# Fitting a helical minibinder to an ATP cone domain

How can a small protein cover a greasy surface that has charged side chains all around it? Burying nonpolar groups generally helps binding, but burying a charge without a partner is costly. The target, an ATP cone domain-containing protein from Pseudomonas syringae group genomosp. 7, poses this problem to a 75-residue minibinder. All structures and outcomes here are computed from models of the complex rather than measured.

Target sequence: FERVQLRELMVIKKTGRKVPFNRDKLVRSFEVALRKRPVERDRIERAVSGIVRRLESSGETEISCEQIGLQVLEAMKSLDDVGFVRYAS

Starting binder: SEEEEIVELLKELGEKDGDITEEDLERLAKLEGYREFMRKVIRIVREFKKKGISEKEINDFLKAALVIFKIWMLD

The two are predicted to dock like this:
């Protein structure tokens, strides 16, 4: 298994500063953003794990906040296909 | 402009819940990455409208998206 570990991943802030990636912050982000939506905790954890997996497999050790935001937005769109869009349910 | 429309909608939504302040929106509007993020948000909203998703659920998505952006782009 040759993936970059999360502890080695740095987030580049808009100022150029680098801070360690925080998985718990990402989970918290979804919890706060989706607090009014009926999205199960397991779905949030899987979405977070998917983002982490994509970041680890990219091979890069630094990622911009913008790229993280875009990843989160894409994951929320997928959650929305089940959580926001209740057509089939 | 399209960007201005979204900003006004988000101000109204943020004022209801207090999660996002007008000061936050002013800071967000100054960030270079904000425009790219909002372009993607607008694209998704248009997809949702085509699917017949209600305006209420679209507004919930917009608010959630902006909360995520605030968390990651401001702090």
């Amino acid at each position: 298994f040759e993936r970059v570990q999360l502890r080695e991943l740095m987030v580049i802030k808009k100022t150029g500063r680098k801070v360690p990636f925080n998985r718990d912050k990402l989970v918290r982000s979804f919890e706060v953003a989706l607090r009014k939506r009926p999205v199960e905790r397991d779905r949030i954890e899987r979405a977070v794990s998917g983002i982490v997996r994509r970041l680890e497999s990219s091979g890069e050790t630094e990622i911009s906040c913008e790229q993280i935001g875009l990843q989160v937005l894409e994951a929320m769109k997928s959650l929305d296909d089940v959580g926001f869009v209740r057509y089939a349910s | 402009s399209e960007e201005e429309e979204i900003v006004e909608l988000l101000k109204e939504l943020g004022e209801k819940d207090g999660d996002i302040t007008e000061e936050d929106l002013e800071r967000l509007a100054k960030l270079e990455g904000y425009r790219e993020f909002m372009r993607k948000v607008i694209r998704i909203v248009r997809e949702f409208k085509k699917k017949g998703i209600s305006e209420k659920e679209i507004n919930d998505f917009l608010k959630a998206a902006l909360v995520i952006f605030k968390i990651w782009m401001l702090d």

The starting design, the current lead at the outset, lays helices 3 and 4 across target Ala33, Leu73, Met76 and Phe84, with salt bridges nearby. Every swap is in the binder, and each variant is built from the current lead and compared with it.

## D19E, A64F and M73H

What happens when D19E, A64F and M73H come together? The variant underperforms in silico. On helix 4, Phe64 keeps alanine's contacts with target Ala33 and Met76 and adds Leu34, Arg37 and Phe84. However, binder Phe61 leaves target Met76, possibly through crowding, and His73 gives up target Glu66. Glu19 preserves the salt bridge to target Arg35.

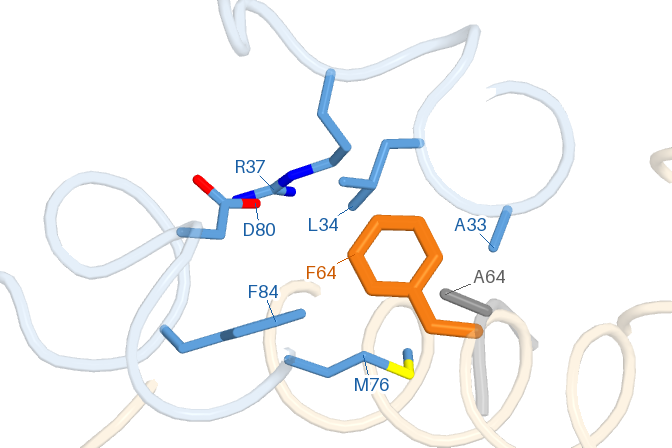
A64F beside target Ala33, Met76 and Phe84, with the old side chain gray, the new one orange and target residues blue. Each close-up shows one of several predicted models, with close polar atoms joined by dashes; only those that persist from model to model count as bonds in the text.

## F61P and I71K

How does helix 4 take F61P and I71K? The pair is predicted to be severely damaging. In the current lead, Phe61 rests on target Leu73, Met76 and Phe84, and Ile71 on target Ser29. The variant cannot be placed reliably, so proline's tendency to break helices is only a plausible cause.

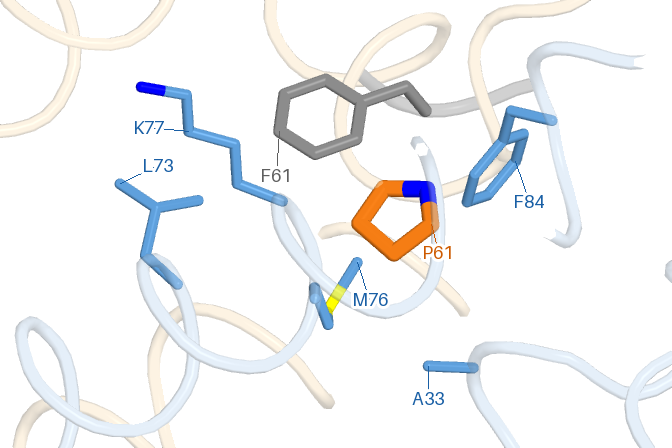
F61P overlaid on the earlier pose, near target Leu73, Met76 and Phe84.

## E36L, A65K and V67F

Do E36L, A65K and V67F suit this surface? They underperform badly in silico, with no dependable binding arrangement. Leu36 removes a negative charge near target Glu66, but Lys65 puts a charge where alanine grazes nonpolar target Leu73 and Met76. Phe67 adds bulk where valine meets target Val32 and Ala33. Either addition might disrupt the fit.

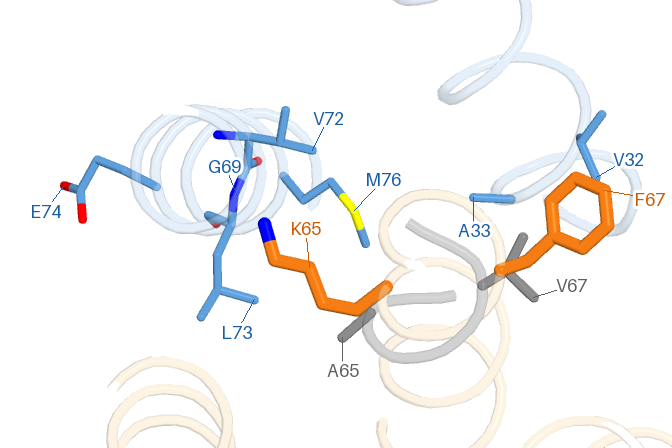
A65K and V67F overlaid on the earlier pose, near target Val32, Ala33, Leu73 and Met76.

## D19W, L31Q and F61L

What comes of D19W, L31Q and F61L? The combination is predicted to be damaging. It replaces an acid paired with target Arg35, a leucine against target Lys14 and the ring against target Leu73, Met76 and Phe84. The modelled pose is too uncertain to show which change matters.

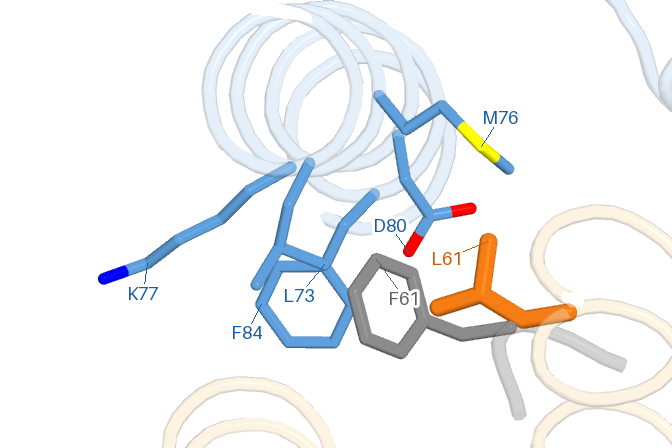
F61L with target Leu73, Met76 and Phe84.

## E36R, V41W and D75N

Can E36R, V41W and D75N improve the fit? Together they underperform in silico. Arg36 could in principle attract target Glu66, while the other swaps alter a valine against target Leu73 and the terminal residue that hydrogen-bonds to target Lys13. Without a trustworthy pose, the result remains unexplained.

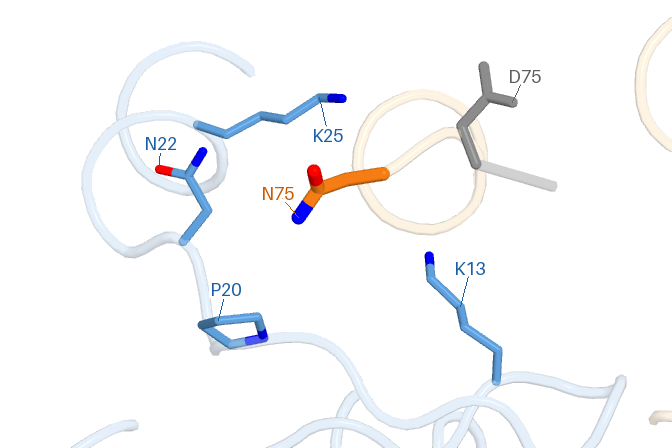
D75N near target Lys13, Asn22 and Lys25.

## V41W, E57S and I71Y

How does V41W fare alongside E57S and I71Y? This variant also underperforms in silico. Trp41 stays on target Leu73, and Tyr71 extends from target Ser29 to Val32. Ser57 trades target Phe84 for Val85 and a hydrogen bond to the Arg86 backbone. Lost salt bridges to target Arg35 and Lys36 may offset those gains.

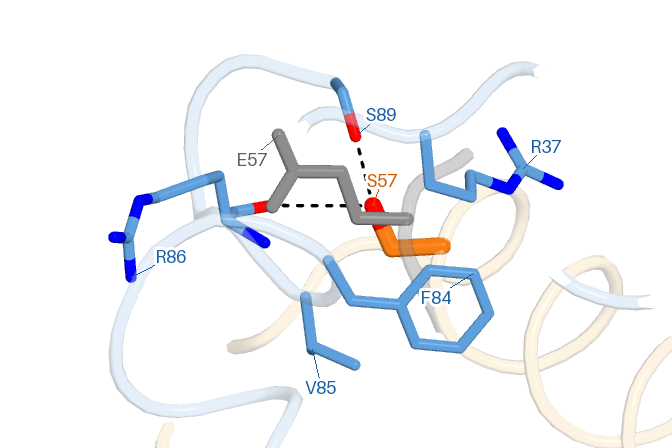
E57S beside target Phe84, Val85 and Arg86.

## E47D and A64I

What do E47D and A64I achieve? The variant outperforms the current lead by a wide margin in silico, and both swaps are carried forward. Ile64 meets target Ala33 and Met76 as alanine does, probably filling the space more fully. The shorter Asp47 loses the salt bridge to target Lys77, while binder Glu2 and Glu3 pair with target Lys14. Neither swap is tested alone, so the credit belongs to the pair.

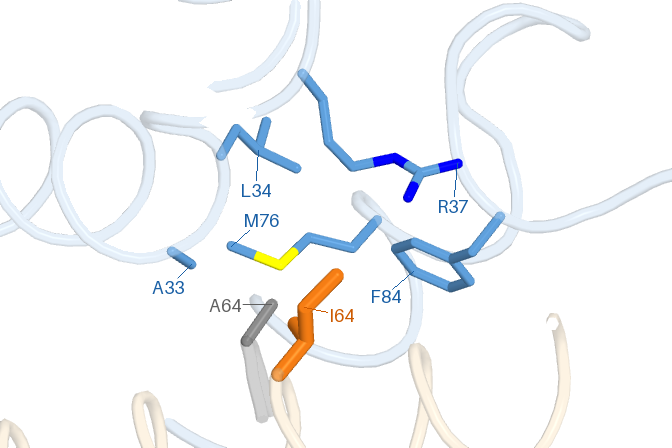
A64I among target Ala33, Arg37, Met76 and Phe84.

## K30E, I68V and M73L

Where do K30E, I68V and M73L leave the design? They are predicted to be strongly damaging. The smaller Val68 keeps target Gly69, Val72 and Met76 but misses Leu73, suggesting looser packing. Position 73 shifts from target Cys65 to Glu66. Position 30 has no lasting contact either way, though the salt bridges to target Lys14 disappear.

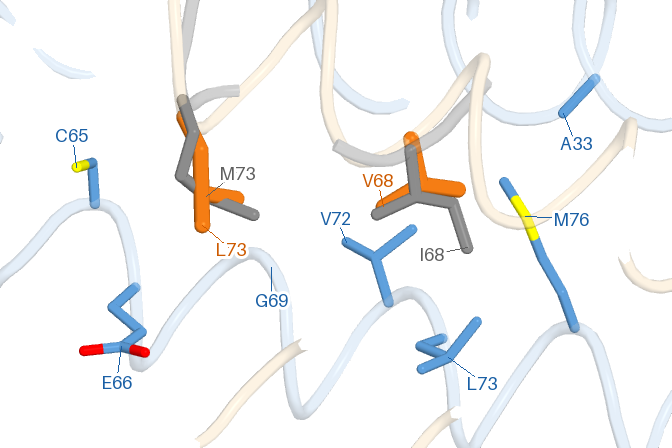
I68V and M73L with target Cys65, Glu66, Val72 and Leu73.

## E36P, L66A and I71F

What is the effect of E36P, L66A and I71F? The set is predicted to be advantageous, and all three join the current lead. Phe71 lies against target Lys25 and Ser29, like isoleucine, and adds Arg28; a ring can cover the carbon-rich stems of such basic residues. On helix 3, Pro36 rests against target Glu66, replacing hydrogen bonds to target Glu66 and Gln67. Binder position 66 stays off the interface. The individual contributions are unresolved.

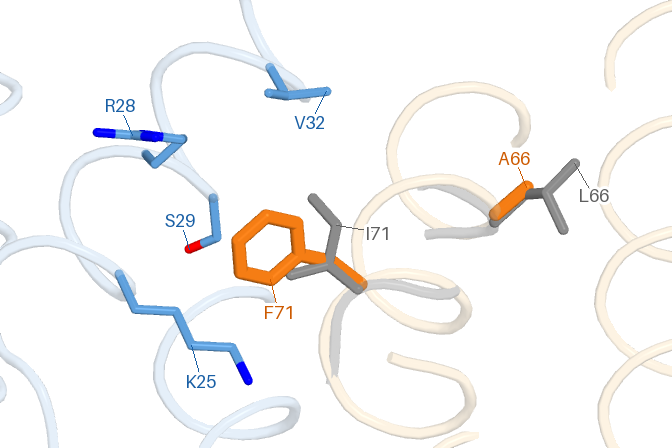
I71F and L66A, shown with target Lys25, Arg28 and Ser29.

## E3Q, K40L and E57A

Does removing charges through E3Q, K40L and E57A help? In silico, the variant underperforms. Leu40 retains target Leu70 and Leu73 but cannot pair with Glu74. Ala57 keeps target Phe84 while losing Val85 and the Arg37 salt bridge, and Gln3 loses a faint touch on target Lys14. The missing charge pairs are a likely cost.

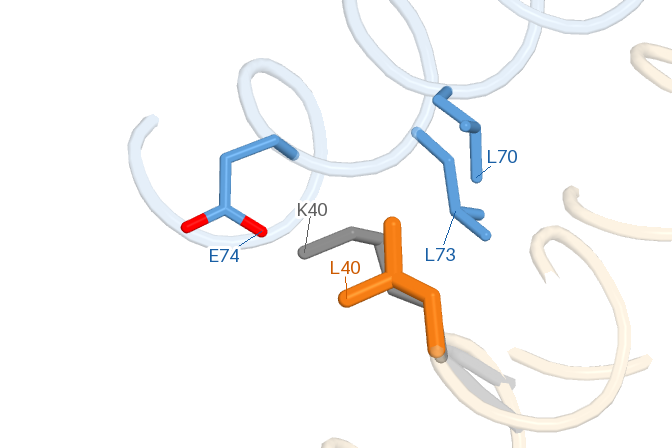
K40L beside target Leu70, Leu73 and Glu74.

## E3Y, Y34M and E57P

How do E3Y, Y34M and E57P compare? They are predicted to be damaging. Tyr3 settles against target Lys14, but Met34 loses tyrosine's contact with target Glu66. Pro57 keeps target Phe84 without glutamate's hold on Arg37 and Val85, so the losses seem to outweigh the gain.

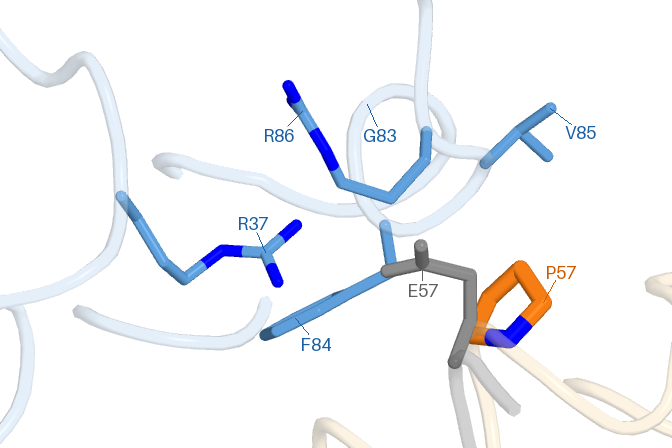
E57P near target Arg37, Phe84 and Val85.

## Y34H, F48L and A65H

What follows from Y34H, F48L and A65H? The variant underperforms heavily in silico. Leu48 no longer reaches target Phe84, and His34 only brushes target Glu66. His65 presses on target Leu73 and Met76 while binder Ile68 loses target Gly69 and Leu73, as though histidine displaces its neighbour.

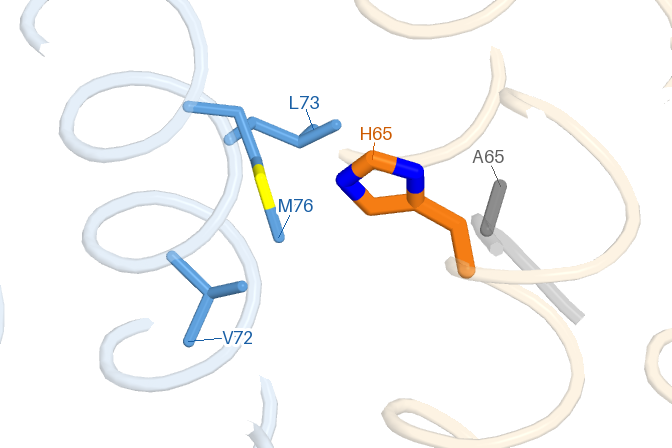
A65H with target Val72, Leu73 and Met76.

## R35Q and I53A

Do R35Q and I53A make a difference? They are predicted to be damaging. Direct contacts explain little: binder Arg35 only skims target Glu66, and Ile53, like both replacements, has no steady partner. The effect may be indirect, since binder Glu57 and Ile64 both lose target Arg37.

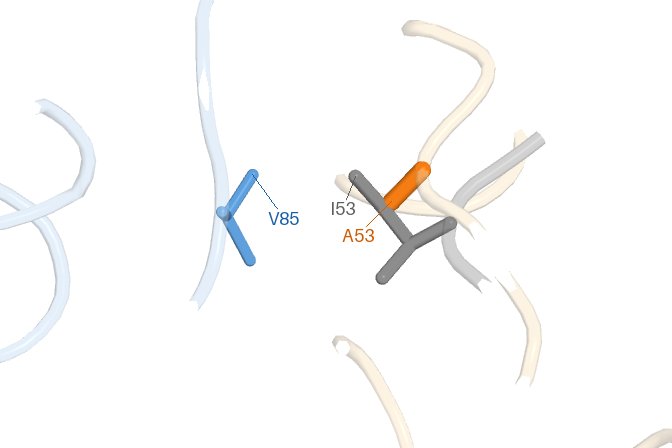
I53A, shown with target Val85.

## R35D, F37W and W72Y

How does the site respond to R35D, F37W and W72Y? This variant greatly underperforms in silico. Tyr72 makes new hydrogen bonds but gives up tryptophan's contacts with target Ser29, Ile68 and Gly69. Trp37 bonds to the backbone of target Gly69 yet loses Glu66, and Asp35 has no stable partner. New polar contacts apparently fail to make up for lost packing.

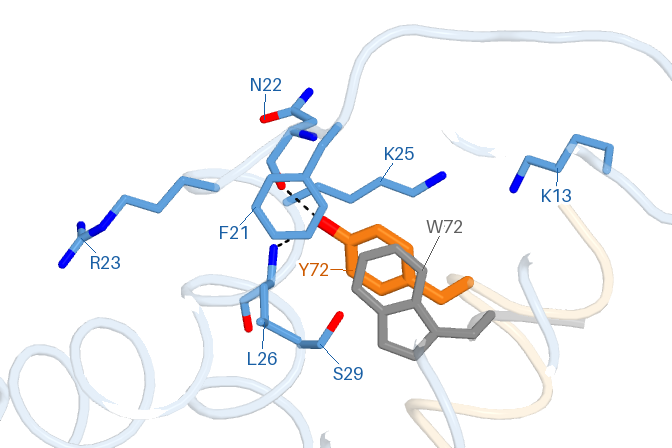
W72Y among target Asn22, Lys25, Leu26 and Ser29.

## K40W, I53L and D60W

What do K40W, I53L and D60W bring? They are predicted to be highly damaging. Trp60 spreads over target Leu34, Arg37, Asp80 and Phe84, and Leu53 reaches target Arg86. Yet Trp40 and Trp60 forfeit salt bridges to target Glu74 and Arg37, respectively. Covering these charges with neutral rings may be costly.

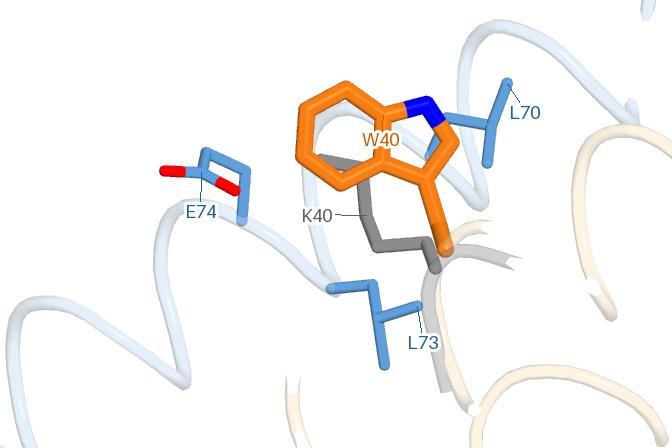
K40W against target Leu70, Leu73 and Glu74.

## I44L, E57V and A65S

Are I44L, E57V and A65S useful together? They underperform sharply in silico. Leu44 adds target Leu73 to its Lys77 contact, and Ser65, like alanine, hardly reaches that leucine. Val57 loses target Arg37 and Val85, although similar losses accompany milder setbacks in other variants, so the size of this drop is unexplained.

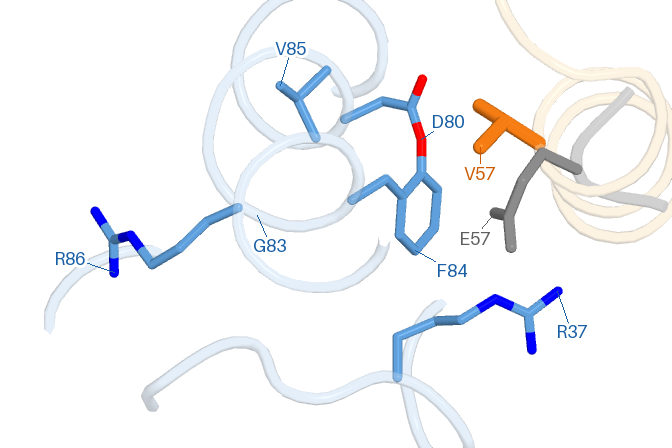
E57V beside target Arg37, Phe84 and Val85.

## E57M, I64G and M73F

What about E57M, I64G and M73F? The swaps are predicted to be very damaging. Gly64 surrenders isoleucine's close fit against target Ala33, Arg37, Met76 and Phe84, probably leaving a gap and loosening the helix. Met57 keeps only target Phe84, while Phe73 preserves methionine's contacts with target Cys65 and Glu66.

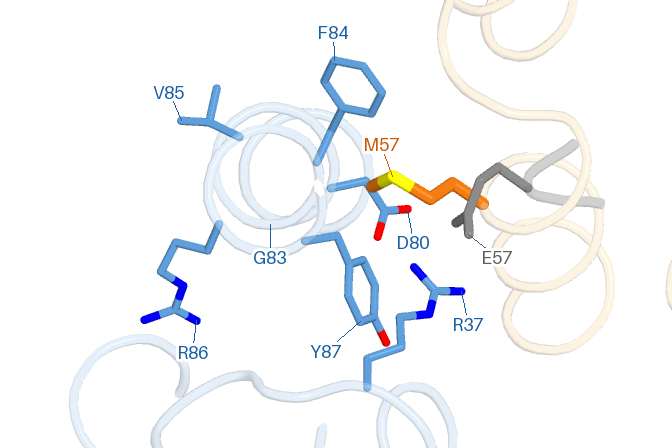
E57M with target Arg37, Phe84 and Val85.

## E3L and F37E

How do E3L and F37E fare? The pair underperforms by a large margin in silico. Leu3 gains closer contact with target Lys14, but Glu37 abandons target Gly69, Leu70 and Leu73, touching only the like-charged Glu66. An acid appears poorly suited to this nonpolar patch.

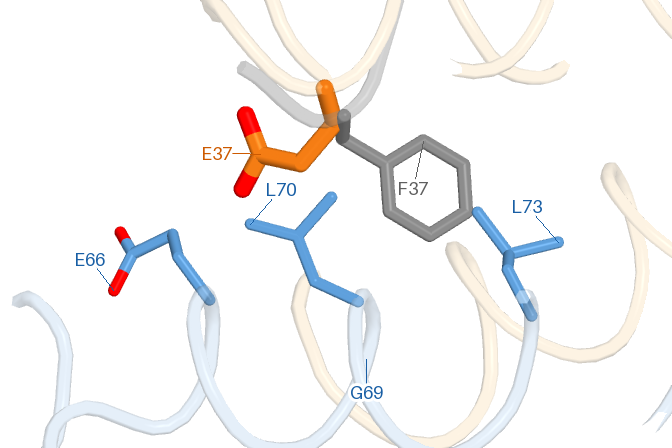
F37E near target Glu66, Gly69, Leu70 and Leu73.

## F37L and E57Q

What changes with F37L and E57Q? The variant is predicted to be damaging. Leu37 still covers target Gly69, Leu70 and Leu73 but loses Glu66, suggesting it only partly replaces the ring. Neutral Gln57 loses the salt bridge to target Arg37 and scarcely meets Phe84.

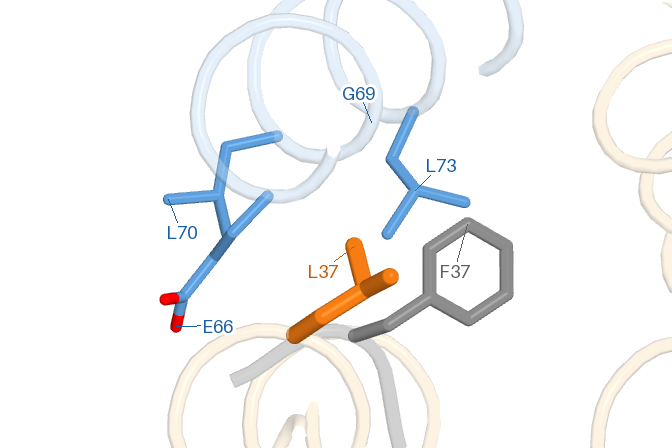
F37L beside target Glu66, Gly69, Leu70 and Leu73.

## The design with E36P, E47D, A64I, L66A and I71F

The best design carries these five swaps. It far outperforms the start in silico, and its interface is predicted with confidence.

Final binder: SEEEEIVELLKELGEKDGDITEEDLERLAKLEGYRPFMRKVIRIVRDFKKKGISEKEINDFLKIAAVIFKFWMLD

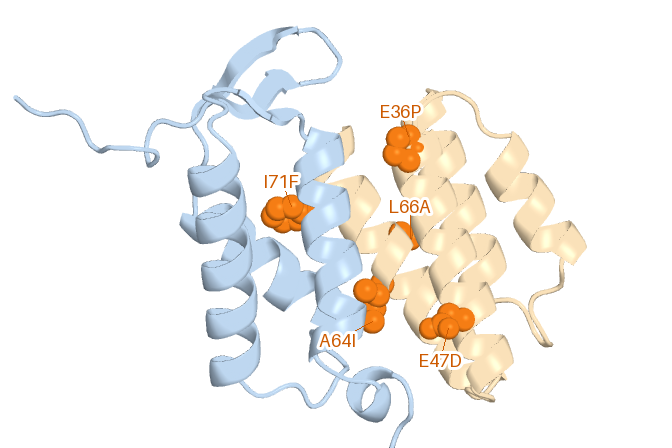
The final complex, with the target pale blue, the binder pale orange and side chains that differ from the start as orange spheres.

## What this target wants from a binder

The predictions favor a closely fitted nonpolar face on helices 3 and 4, although grouped swaps make each positional preference an inference. Binder Phe37, Phe61 and Ile68 gather around target Leu73. At position 64, against target Ala33 and Met76, medium-sized isoleucine appears preferable to glycine, alanine or phenylalanine. Aromatic Phe71 and Trp72 cover the target helix around Lys25 and Ser29.

At the edges, the models favor complementary charges: binder Lys40 for target Glu74, and binder Glu57 and Asp60 for target Arg37. They argue against neutralizing those binder residues, putting an acid at 37 or proline at 61, shrinking 64 or 68, and replacing Ala65 with something larger or polar. Extra contact alone often brings no predicted gain when it comes at the expense of existing packing or charge pairs.